The binder covers a patch of the target where helices meet the strands of a sheet. The patch is mostly greasy and rich in tryptophan, with a few charged residues among the nonpolar ones. The target is an O-methyltransferase from Mycobacterium avium complex, and the chain shown may be one domain of it. The binder is a minibinder of 78 residues.

Every structure and outcome here is computed, not measured, and any predicted effect on binding may be mistaken.

Target sequence: MAEAYGQPGATRKPKQVRAASWQGDLYAYLVGWHDPGVVVEFGSAFGVSGMYLSSALRRGRMYSFEINPAWADIAERNISSVTDRYTLTRGAFEDHVDDIPAPIDVALVDGIHTHDFVTRQWQILKPRMAPGGWVLFDDIDFNPGMRQAWLEICAAPGLVGAVEVSKRLGLIELAS

Starting binder sequence: MKILKVDINEDAEDDEEYDEEIEKVRKKLEKMLKKPEVSEEELEEVMKEIRKLAKKRVVGIQVLVILAFRVFLKIINK

Folding the sequences together gives this model.
Amino acid sequence: MAEAYGQPGATRKPKQVRAASWQGDLYAYLVGWHDPGVVVEFGSAFGVSGMYLSSALRRGRMYSFEINPAWADIAERNISSVTDRYTLTRGAFEDHVDDIPAPIDVALVDGIHTHDFVTRQWQILKPRMAPGGWVLFDDIDFNPGMRQAWLEICAAPGLVGAVEVSKRLGLIELAS
Amino acid sequence: MKILKVDINEDAEDDEEYDEEIEKVRKKLEKMLKKPEVSEEELEEVMKEIRKLAKKRVVGIQVLVILAFRVFLKIINK
């Protein structure tokens, strides 16, 4: 989830800022290294993860989705501060999948924390992913349902490998 | 399927004295990616170094995680 950086009047310690941003830094490094043409983010929320994902784009574009109009407005302001290489759709990913150029090279799954919701999004996303594509799953141990969904995804055919960071972030590479 | 695992200590102090150690591990991983074959034992030794650093440091561990994952994929997909 996005964290509030630079809050007015707050006393921030370097450790608090670093801890809040380690996922973001990983996203930026991954995109910079991968050099993807198509990046998808399911929930923009306030656009914090989207800023990191899109900040390292060189020739690709991020497609982000947010159904909450007030949040989408904030996300648009935040992401625009670092890049023009994005399209924010005010709506659910599930309703706009055909608007995304295929195949998708990198995706971030970060939505409602239930087994059924994550599994549904994954089933829609998987056939649209590029061979060898990378998928990031946030909050893979948020509750038992999220943990179960992550483990089921890792056990299914079609993956070449997975990494888990701090029981918070999961990353998979899809088979070619 | 095997899942590569790393725990980052979010409360760690980011001291500059670890910058050189991180760079050494980064270069080891980059060399491993270029080799025709890499053993599980080679990766596991580097993973021990990464896990030690992850207890002491947050900044810079992200790149090591991504590189280690690439080496891991190379081993399991040969």
């Amino acid at each position: 989830m996005a964290e509030a950086y630079g809050q007015p009047g707050a006393t921030r310690k370097p450790k608090q800022v670093r801890a809040a941003s380690w996922q973001g830094d990983l996203y930026a490094y991954l995109v910079g290294w991968h050099d993807p043409g198509v990046v998808v983010e399911f929930g923009s929320a306030f656009g914090v993860s989207g800023m990191y994902l899109s900040s390292a784009l060189r020739r690709g574009r991020m497609y982000s989705f947010e159904i909450n109009p007030a949040w989408a407005d904030i996300a648009e302001r935040n992401i625009s501060s670092v890049t023009d290489r994005y399209t924010l759709t005010r709506g659910a990913f599930e309703d706009h999948v055909d608007d995304i150029p295929a195949p998708i090279d990198v995706a971030l799954v970060d939505g409602i924390h239930t087994h059924d919701f994550v599994t549904r999004q994954w089933q829609i996303l998987k056939p649209r992913m590029a061979p060898g594509g990378w998928v990031l799953f946030d909050d893979i141990d948020f509750n038992p349902g999220m943990r179960q969904a992550w483990l089921e995804i890792c056990a299914a055919p079609g993956l070449v490998g997975a990494v888990e960071v701090s029981k918070r972030l999961g990353l998979i590479e899809l088979a070619s | 399927m095997k899942i590569l695992k790393v725990d980052i200590n979010e409360d760690a102090e980011d001291d500059e004295e670890y910058d050189e150690e991180i760079e050494k591990v980064r270069k080891k991983l980059e060399k491993m990616l270029k080799k025709p074959e890499v053993s599980e034992e080679e990766l596991e030794e580097v993973m021990k170094e990464i896990r030690k650093l992850a207890k002491k440091r947050v900044v810079g561990i992200q790149v090591l995680v991504i590189l280690a994952f690439r080496v891991f994929l190379k081993i399991i997909n040969k």

In the starting model, the binder uses two main elements. Its first strand pairs backbone to backbone with the target's strand at Ala162 and Glu164, and Ile3 beside it packs on Cys154, Ala162 and Val163. Its third helix places Ile66 against the target's Leu26, Tyr29 and Trp134, and Phe69 against Trp134, Val163, Leu171 and neighbours. Between these elements, the binder's Glu10 and Gln62 both hydrogen-bond to the target's Trp22.

Each variant below is compared with the best design so far, which at first is the starting design.

## Variant 1: I3N

Estimate whether I3N, a mutation in the loop before the binder's first strand, improves, impairs or maintains binding.

Result: It likely impairs binding, by a large predicted margin, so the starting design stays the best. Ile3 packs on the target's Cys154, Ala162 and Val163. With Asn3 the model finds no placement it can trust, so no new contacts can be read. A likely reason is that a polar side chain suits this greasy pocket poorly.

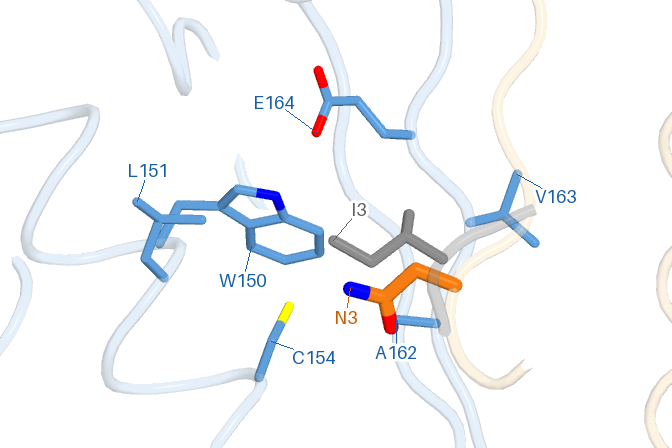
Close-up of I3N, with the old side chain gray, the new one orange and target residues including Cys154, Ala162 and Val163 blue. The close-ups each come from a single predicted structure, whose polar contacts are dashed; only those that persist from model to model count as bonds in the text.

## Variant 2: I66L, L67P and F69V

How is the thermodynamic favourability of binding affected by I66L, L67P and F69V, all in the binder's third helix?

Result: It is predicted to go down, and by a lot; the best design so far is unchanged. Ile66 packs on Leu26, Tyr29 and Trp134, Phe69 covers a broad patch from Trp134 to Glu173, and Leu67 only grazes Tyr29. The variant has no reliable modelled placement. Proline tends to disrupt helices, which may contribute, but the three mutations can't be separated.

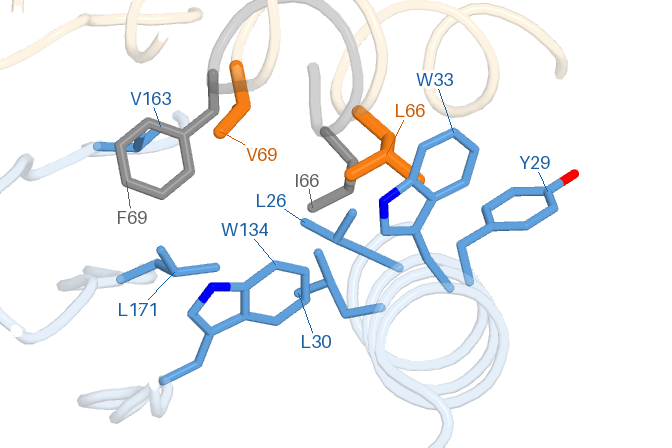
Close-up of F69V and I66L, with target residues including Leu26, Tyr29, Trp134 and Val163.

## Variant 3: V6N, F69I and I76W

If the binder carried V6N in its first strand, with F69I and I76W in its third helix, would its binding to the target get stronger?

Result: No, it is expected to weaken greatly instead, and the starting design remains the best. Val6 pairs through its backbone with Glu164 and Ser166, Phe69 packs broadly on the strands, and Ile76 lightly touches Val160 and Gly161. The new model is too uncertain to show what replaces these contacts. Losing Phe69's aromatic bulk may matter, though nothing here isolates it.

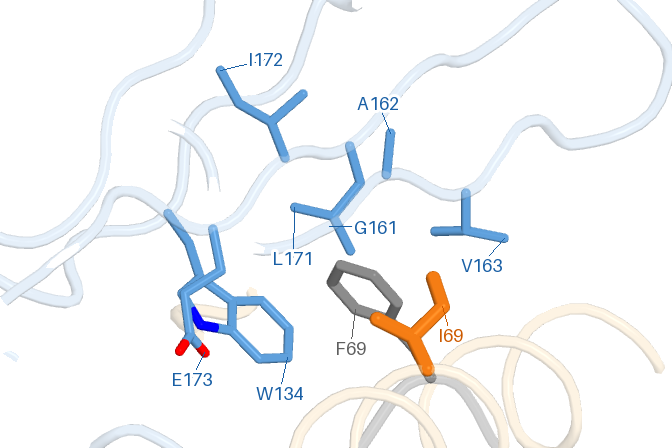
Close-up of F69I, laid onto the earlier design's pose, with target residues including Trp134, Val163, Leu171 and Ile172.

## Variant 4: V58S

Does the V58S variant, changed in the loop before the third helix, still hold onto the target as well as before?

Result: No, it is predicted to hold on less well, a plain loss, and it is set aside. Val58 makes only a slight contact with the target's Trp22, and Ser58 makes no lasting one. Gln62 also stops packing on Trp22, while Asn77 gains a hydrogen bond to the backbone of Val160. Perhaps small, polar serine is a poorer neighbour for the large aromatic ring.

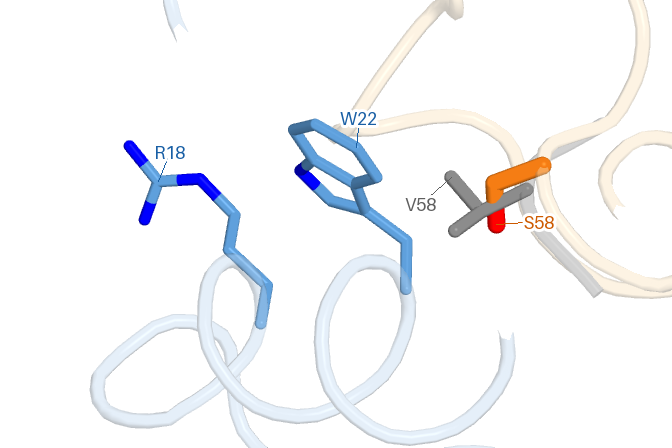
Close-up of V58S, with the target's Arg18 and Trp22.

## Variant 5: R70K

Estimate whether R70K, in the third helix, improves, impairs or maintains binding.

Result: It likely improves binding, a plain predicted gain, and this variant becomes the best design so far. Arg70 packs on the target's Trp33 and Trp134. Lys70 keeps both contacts and adds a salt bridge with Glu173. Asn77 also gains a hydrogen bond to the backbone of Val160. The new pairing of opposite charges is a plausible reason for the gain.

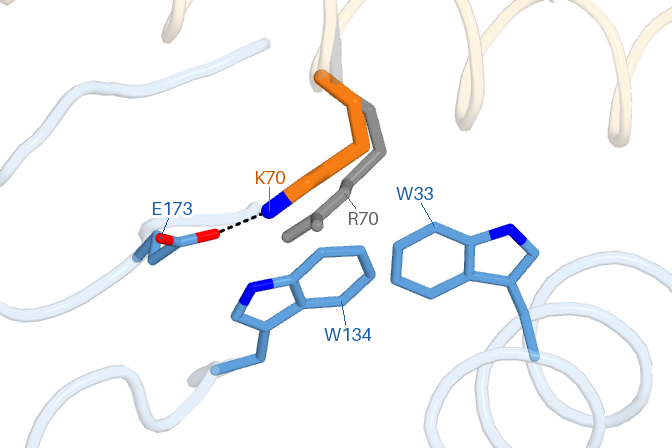
Close-up of R70K, with the target's Trp33, Trp134 and Glu173.

## Variant 6: D11K, F69I and N77Q

With R70K carried forward, how is the thermodynamic favourability of binding affected by D11K in a loop, plus F69I and N77Q in the third helix?

Result: It is predicted to go down sharply, so the R70K design stays the best. Asp11 loses its salt bridge with the target's Lys15. Ile69 reaches only Leu26 and Val163, far fewer residues than Phe69. Gln77 trades the bond to Val160's backbone for one to Glu173. The smaller side chain at 69 and the lost charge pair could both contribute; the blame can't be divided.

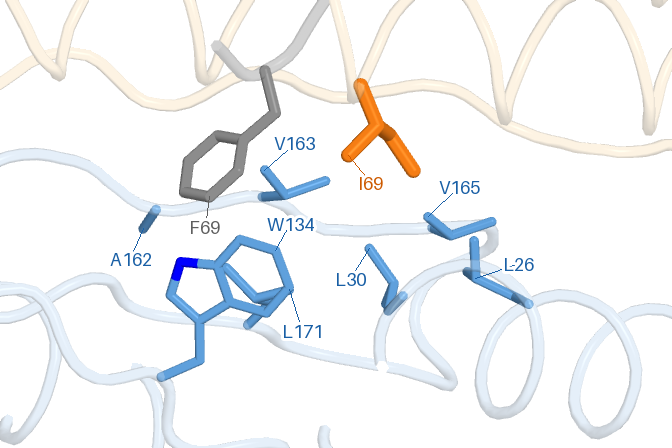
Close-up of F69I, with target residues including Leu26, Trp134, Val163 and Leu171.

## Variant 7: V63K, F69L and L73A

If the binder carried V63K, F69L and L73A, all in the third helix, would its binding to the target get stronger?

Result: No, it is expected to become much weaker, and the R70K design stands. Val63 packs on the target's Tyr29, Phe69 on the strands, and Leu73 on Val160, Gly161 and Glu173. The variant's modelled placement is unreliable, so its contacts are unknown. All three mutations take nonpolar bulk away or add charge at a greasy surface, which may explain the drop.

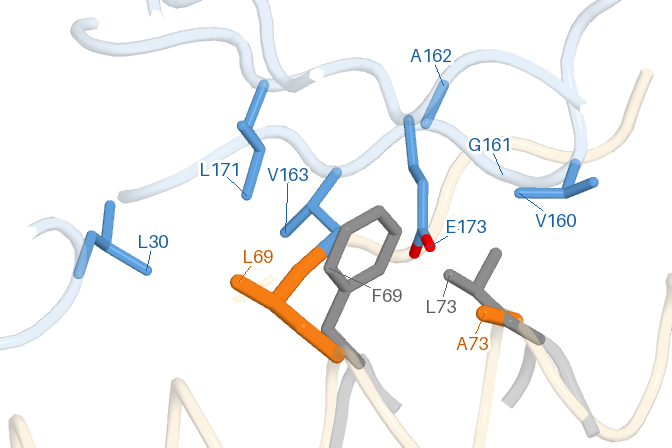
Close-up of F69L and L73A, with target residues including Val160, Gly161, Val163 and Glu173.

## Variant 8: L43F

Does the L43F variant, changed in the binder's second helix, still hold onto the target as well as before?

Result: Yes, and even better, according to the prediction: a plain gain that makes it the best design so far, now with R70K and L43F. Neither Leu43 nor Phe43 has a lasting contact with the target. The one difference seen at the interface is that Leu67 now packs on Trp33. The contacts don't really explain the gain.

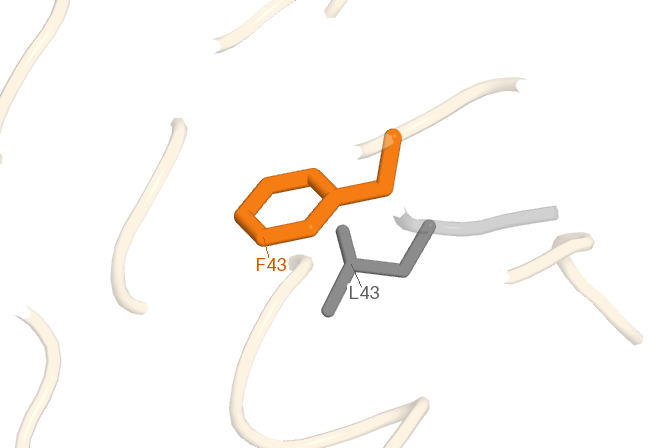
Close-up of L43F, where no target residue is close enough to be drawn.

## Variant 9: L73Q

Estimate whether L73Q, in the third helix, improves, impairs or maintains binding.

Result: It likely maintains binding, so the mutation is not carried forward. Leu73 packs on the target's Val160, Gly161 and Glu173. Gln73 keeps the Val160 contact and forms a hydrogen bond to Glu173. Elsewhere, Ile66 and Phe69 lose their packing on Trp134, and Ile66 gains Trp33. The polar bond may roughly repay the lost greasy contact.

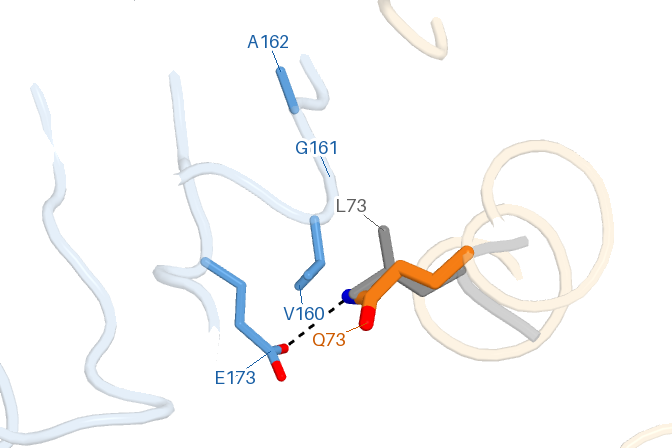
Close-up of L73Q, with the target's Val160, Gly161, Ala162 and Glu173.

## Variant 10: V6I

How is the thermodynamic favourability of binding affected by V6I, in the first strand?

Result: It is predicted to be unaffected, and the best design so far stays as it is. Val6 and Ile6 make the same backbone hydrogen bonds with the target's Glu164 and Ser166. Both side chains are nonpolar and branched, so the swap is a mild one. Small gains, Val65 on Leu26 and Ile66 on Trp33, bring no visible benefit.

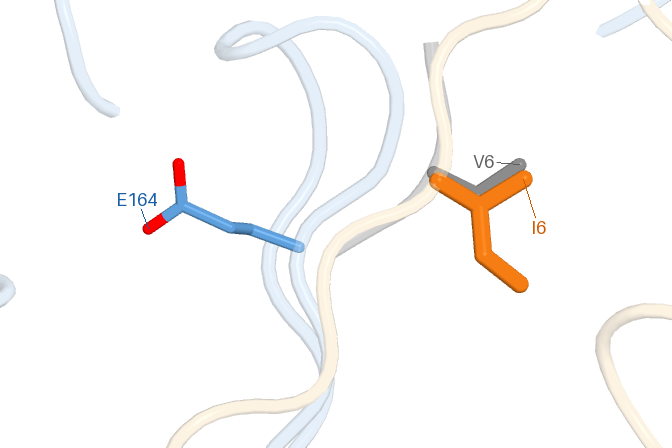
Close-up of V6I, with the target's Glu164.

## Variant 11: V59A

If the binder carried V59A, in the loop before the third helix, would its binding to the target get stronger?

Result: No, binding is expected to stay about the same, and the mutation is not kept. In the best design so far Val59 has no lasting contact with the target, and Ala59 only brushes Arg18. Gln62 loses its packing on Trp22. With so little resting on this side chain, trimming it probably costs little.

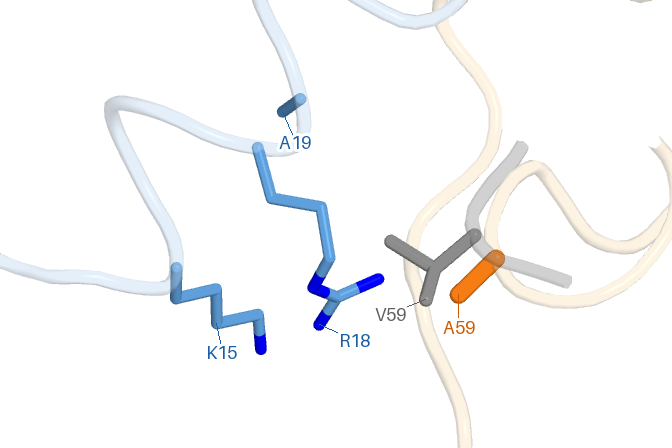
Close-up of V59A, with the target's Lys15, Arg18 and Ala19.

## Variant 12: N77F

Does the N77F variant, changed near the end of the third helix, still hold onto the target as well as before?

Result: No, the model predicts a plainly weaker hold, so Asn77 stays. Asn77 packs on the target's Val160 and hydrogen-bonds to its backbone. Phe77 still packs there, but it has no polar group in its side chain to make that bond. Its loss is the likeliest reason, and Ile66's new contact with Trp33 does not make up for it.

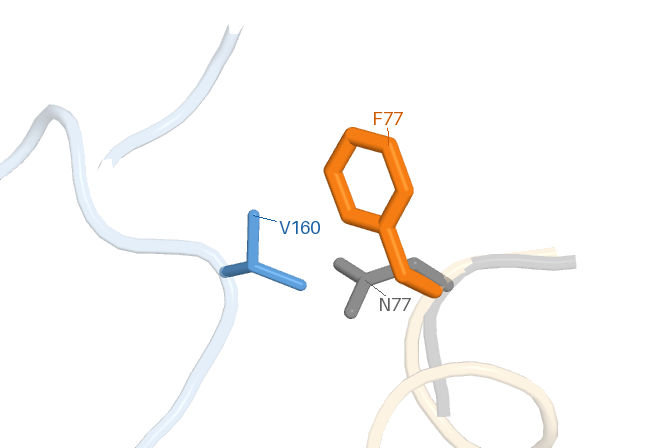
Close-up of N77F, with the target's Val160.

## Variant 13: L4F, D7K and I66M

Estimate whether L4F in the first strand, D7K in the loop after it and I66M in the third helix together improve, impair or maintain binding.

Result: They likely impair it, by a large margin, and the best design so far is kept. Phe4 keeps Leu4's backbone pairing and its packing on Val163, and Lys7 touches Ser166 as faintly as Asp7 did. Met66 gives up Trp134 but gains Trp33 and Leu171, while Phe69 loses Trp134 and Ile172. These shifts seem too modest to explain so large a drop.

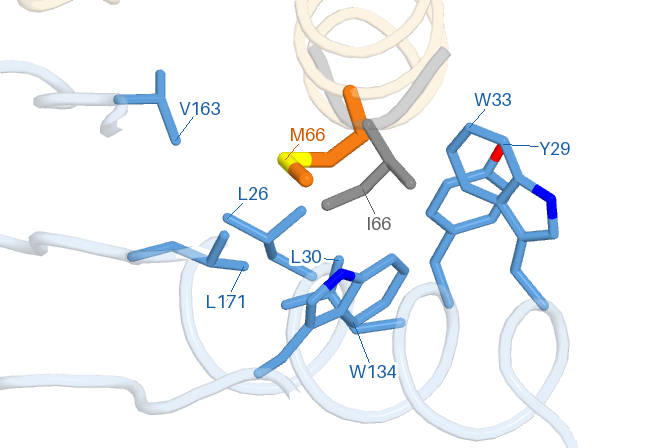
Close-up of I66M, with target residues including Leu26, Tyr29, Trp33 and Trp134.

## Variant 14: V58I

How is the thermodynamic favourability of binding affected by V58I, in the loop before the third helix?

Result: It is predicted to stay level, so Val58 remains. Ile58 packs properly on the target's Trp22, where Val58 made only slight contact, and Ile66 picks up Trp33. The extra greasy contact seems to add little, but a nonpolar residue is clearly tolerated here in the model.

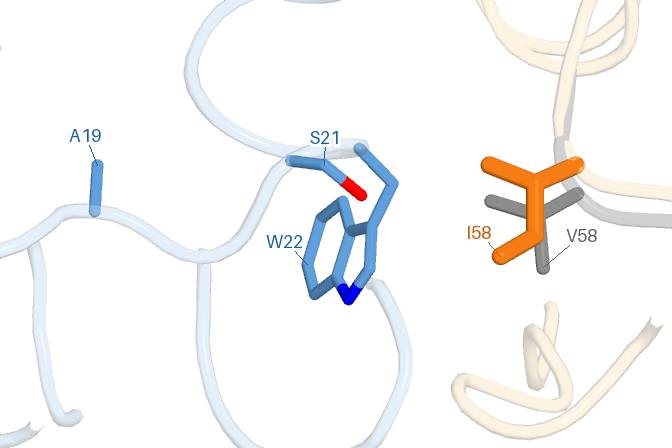
Close-up of V58I, with the target's Ala19, Ser21 and Trp22.

## Variant 15: V6I, E10N and Q62E

If the binder carried V6I in the first strand, E10N in a loop and Q62E in the third helix, would its binding to the target get stronger?

Result: No, binding is expected to stay about the same, and none of the three is carried forward. Ile6 keeps its backbone pairing, and Asn10 keeps the hydrogen bond to Trp22 but not the packing. Glu62 loses Gln62's bond to Trp22's backbone and sits near Asp25, a like charge, yet still packs on Asp25 and Leu26. The surviving contacts may be enough to hold binding level.

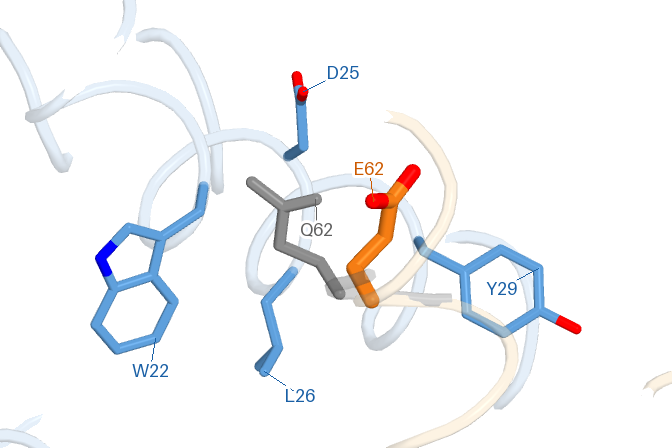
Close-up of Q62E, with the target's Trp22, Asp25, Leu26 and Tyr29.

## Variant 16: I3V, E10K and Q62M

Does the variant with I3V and E10K in loops and Q62M in the third helix still hold onto the target as well as before?

Result: No, it is predicted to hold on far less well, and the best design so far is unchanged. Val3 keeps all of Ile3's contacts. Lys10 barely reaches Trp22, losing Glu10's hydrogen bond, and Met62 packs as Gln62 did but loses its bond to Trp22's backbone. Losing both polar links to Trp22 at once may be the cause, though the mutations were not separated.

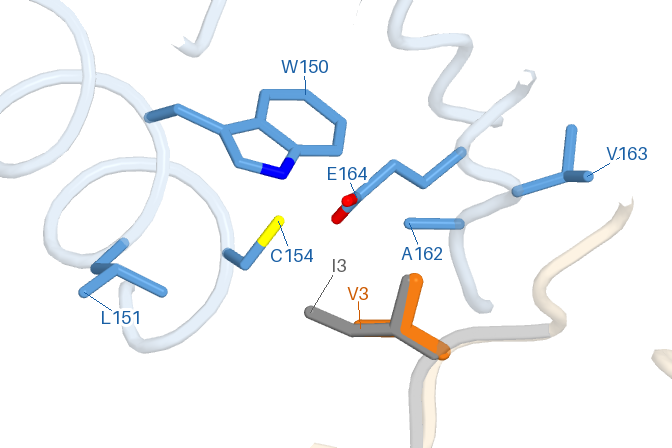
Close-up of I3V, with target residues including Cys154, Ala162 and Val163.

## Variant 17: Y18L, Q62E and L73Q

Estimate whether Y18L in the first helix, with Q62E and L73Q in the third, improves, impairs or maintains binding.

Result: It likely improves binding, a plain gain, and all three mutations join the best design so far. Position 18 has no lasting target contact before or after. Glu62 again sits near Asp25 without the bond to Trp22, and Gln73 packs on Val160 and hydrogen-bonds to Glu173. L73Q alone left binding level, so the gain may come from Y18L or from the combination; the contacts don't settle it.

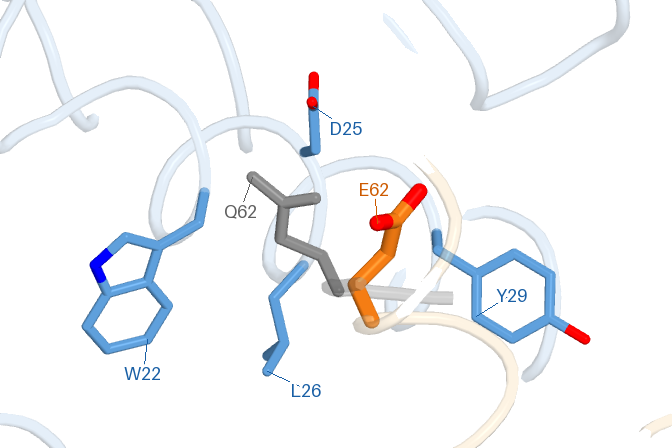
Close-up of Q62E, with the target's Trp22, Asp25, Leu26 and Tyr29.

## Variant 18: E16R

How is the thermodynamic favourability of binding affected by E16R, in the first helix?

Result: It is predicted to be unaffected, and Glu16 stays. Glu16 only grazes the target's Arg12, and Arg16 has no lasting contact. Reversing the charge probably matters little where so little contact exists.

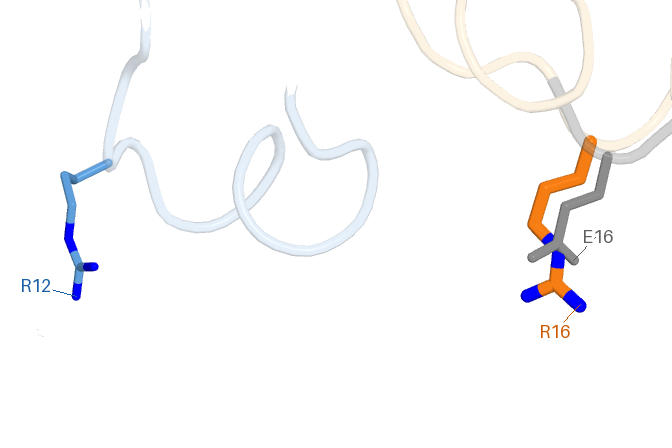
Close-up of E16R, with the target's Arg12.

## The best design overall

The best design is the one from variant 17, carrying R70K, L43F, Y18L, Q62E and L73Q. It is predicted to bind far better than the starting design.

Final binder sequence: MKILKVDINEDAEDDEELDEEIEKVRKKLEKMLKKPEVSEEEFEEVMKEIRKLAKKRVVGIEVLVILAFKVFQKIINK

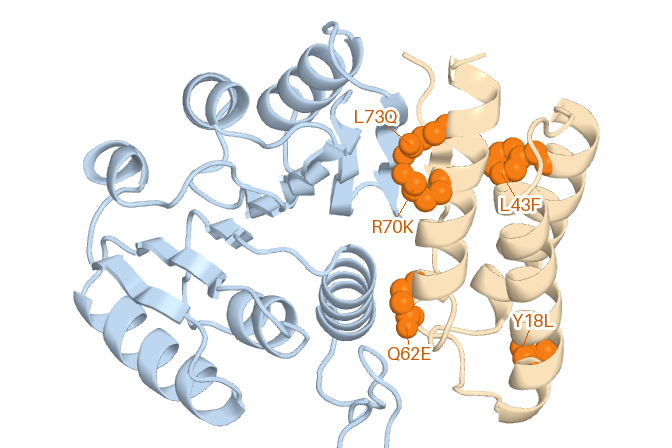
The whole final complex, target pale blue and binder pale orange, with the side chains that differ from the start as orange spheres.

## What this target wants from a binder

The predictions favor a strand that pairs with the target's backbone at Ala162, Glu164 and Ser166, with a nonpolar residue at position 6: valine and isoleucine score alike. Position 3 wants a greasy side chain against Cys154 and Val163, since asparagine alone is very costly.

On the third helix, phenylalanine at 69 looks like the anchor. Every variant that shrinks it fares far worse, though always alongside other mutations. Isoleucine at 66 also looks worth keeping, with the same doubt. Lysine at 70 suits the spot between Trp33, Trp134 and Glu173, offering both packing and a positive charge. Glutamine at 73 can also reach Glu173, and asparagine at 77 should keep its bond to Val160's backbone.

Near Trp22, position 58 prefers a nonpolar residue to serine, and position 10 seems to need a side chain that can hydrogen-bond to Trp22. Position 62 tolerates glutamate despite Asp25 nearby. Positions 16 and 59 accept the changes tried.

What to avoid is polar residues in the greasy pockets, smaller side chains at 69 and, more tentatively, lysine at 10 or 11. The gain from phenylalanine at 43, away from the interface, is a reminder that contacts alone do not explain every prediction.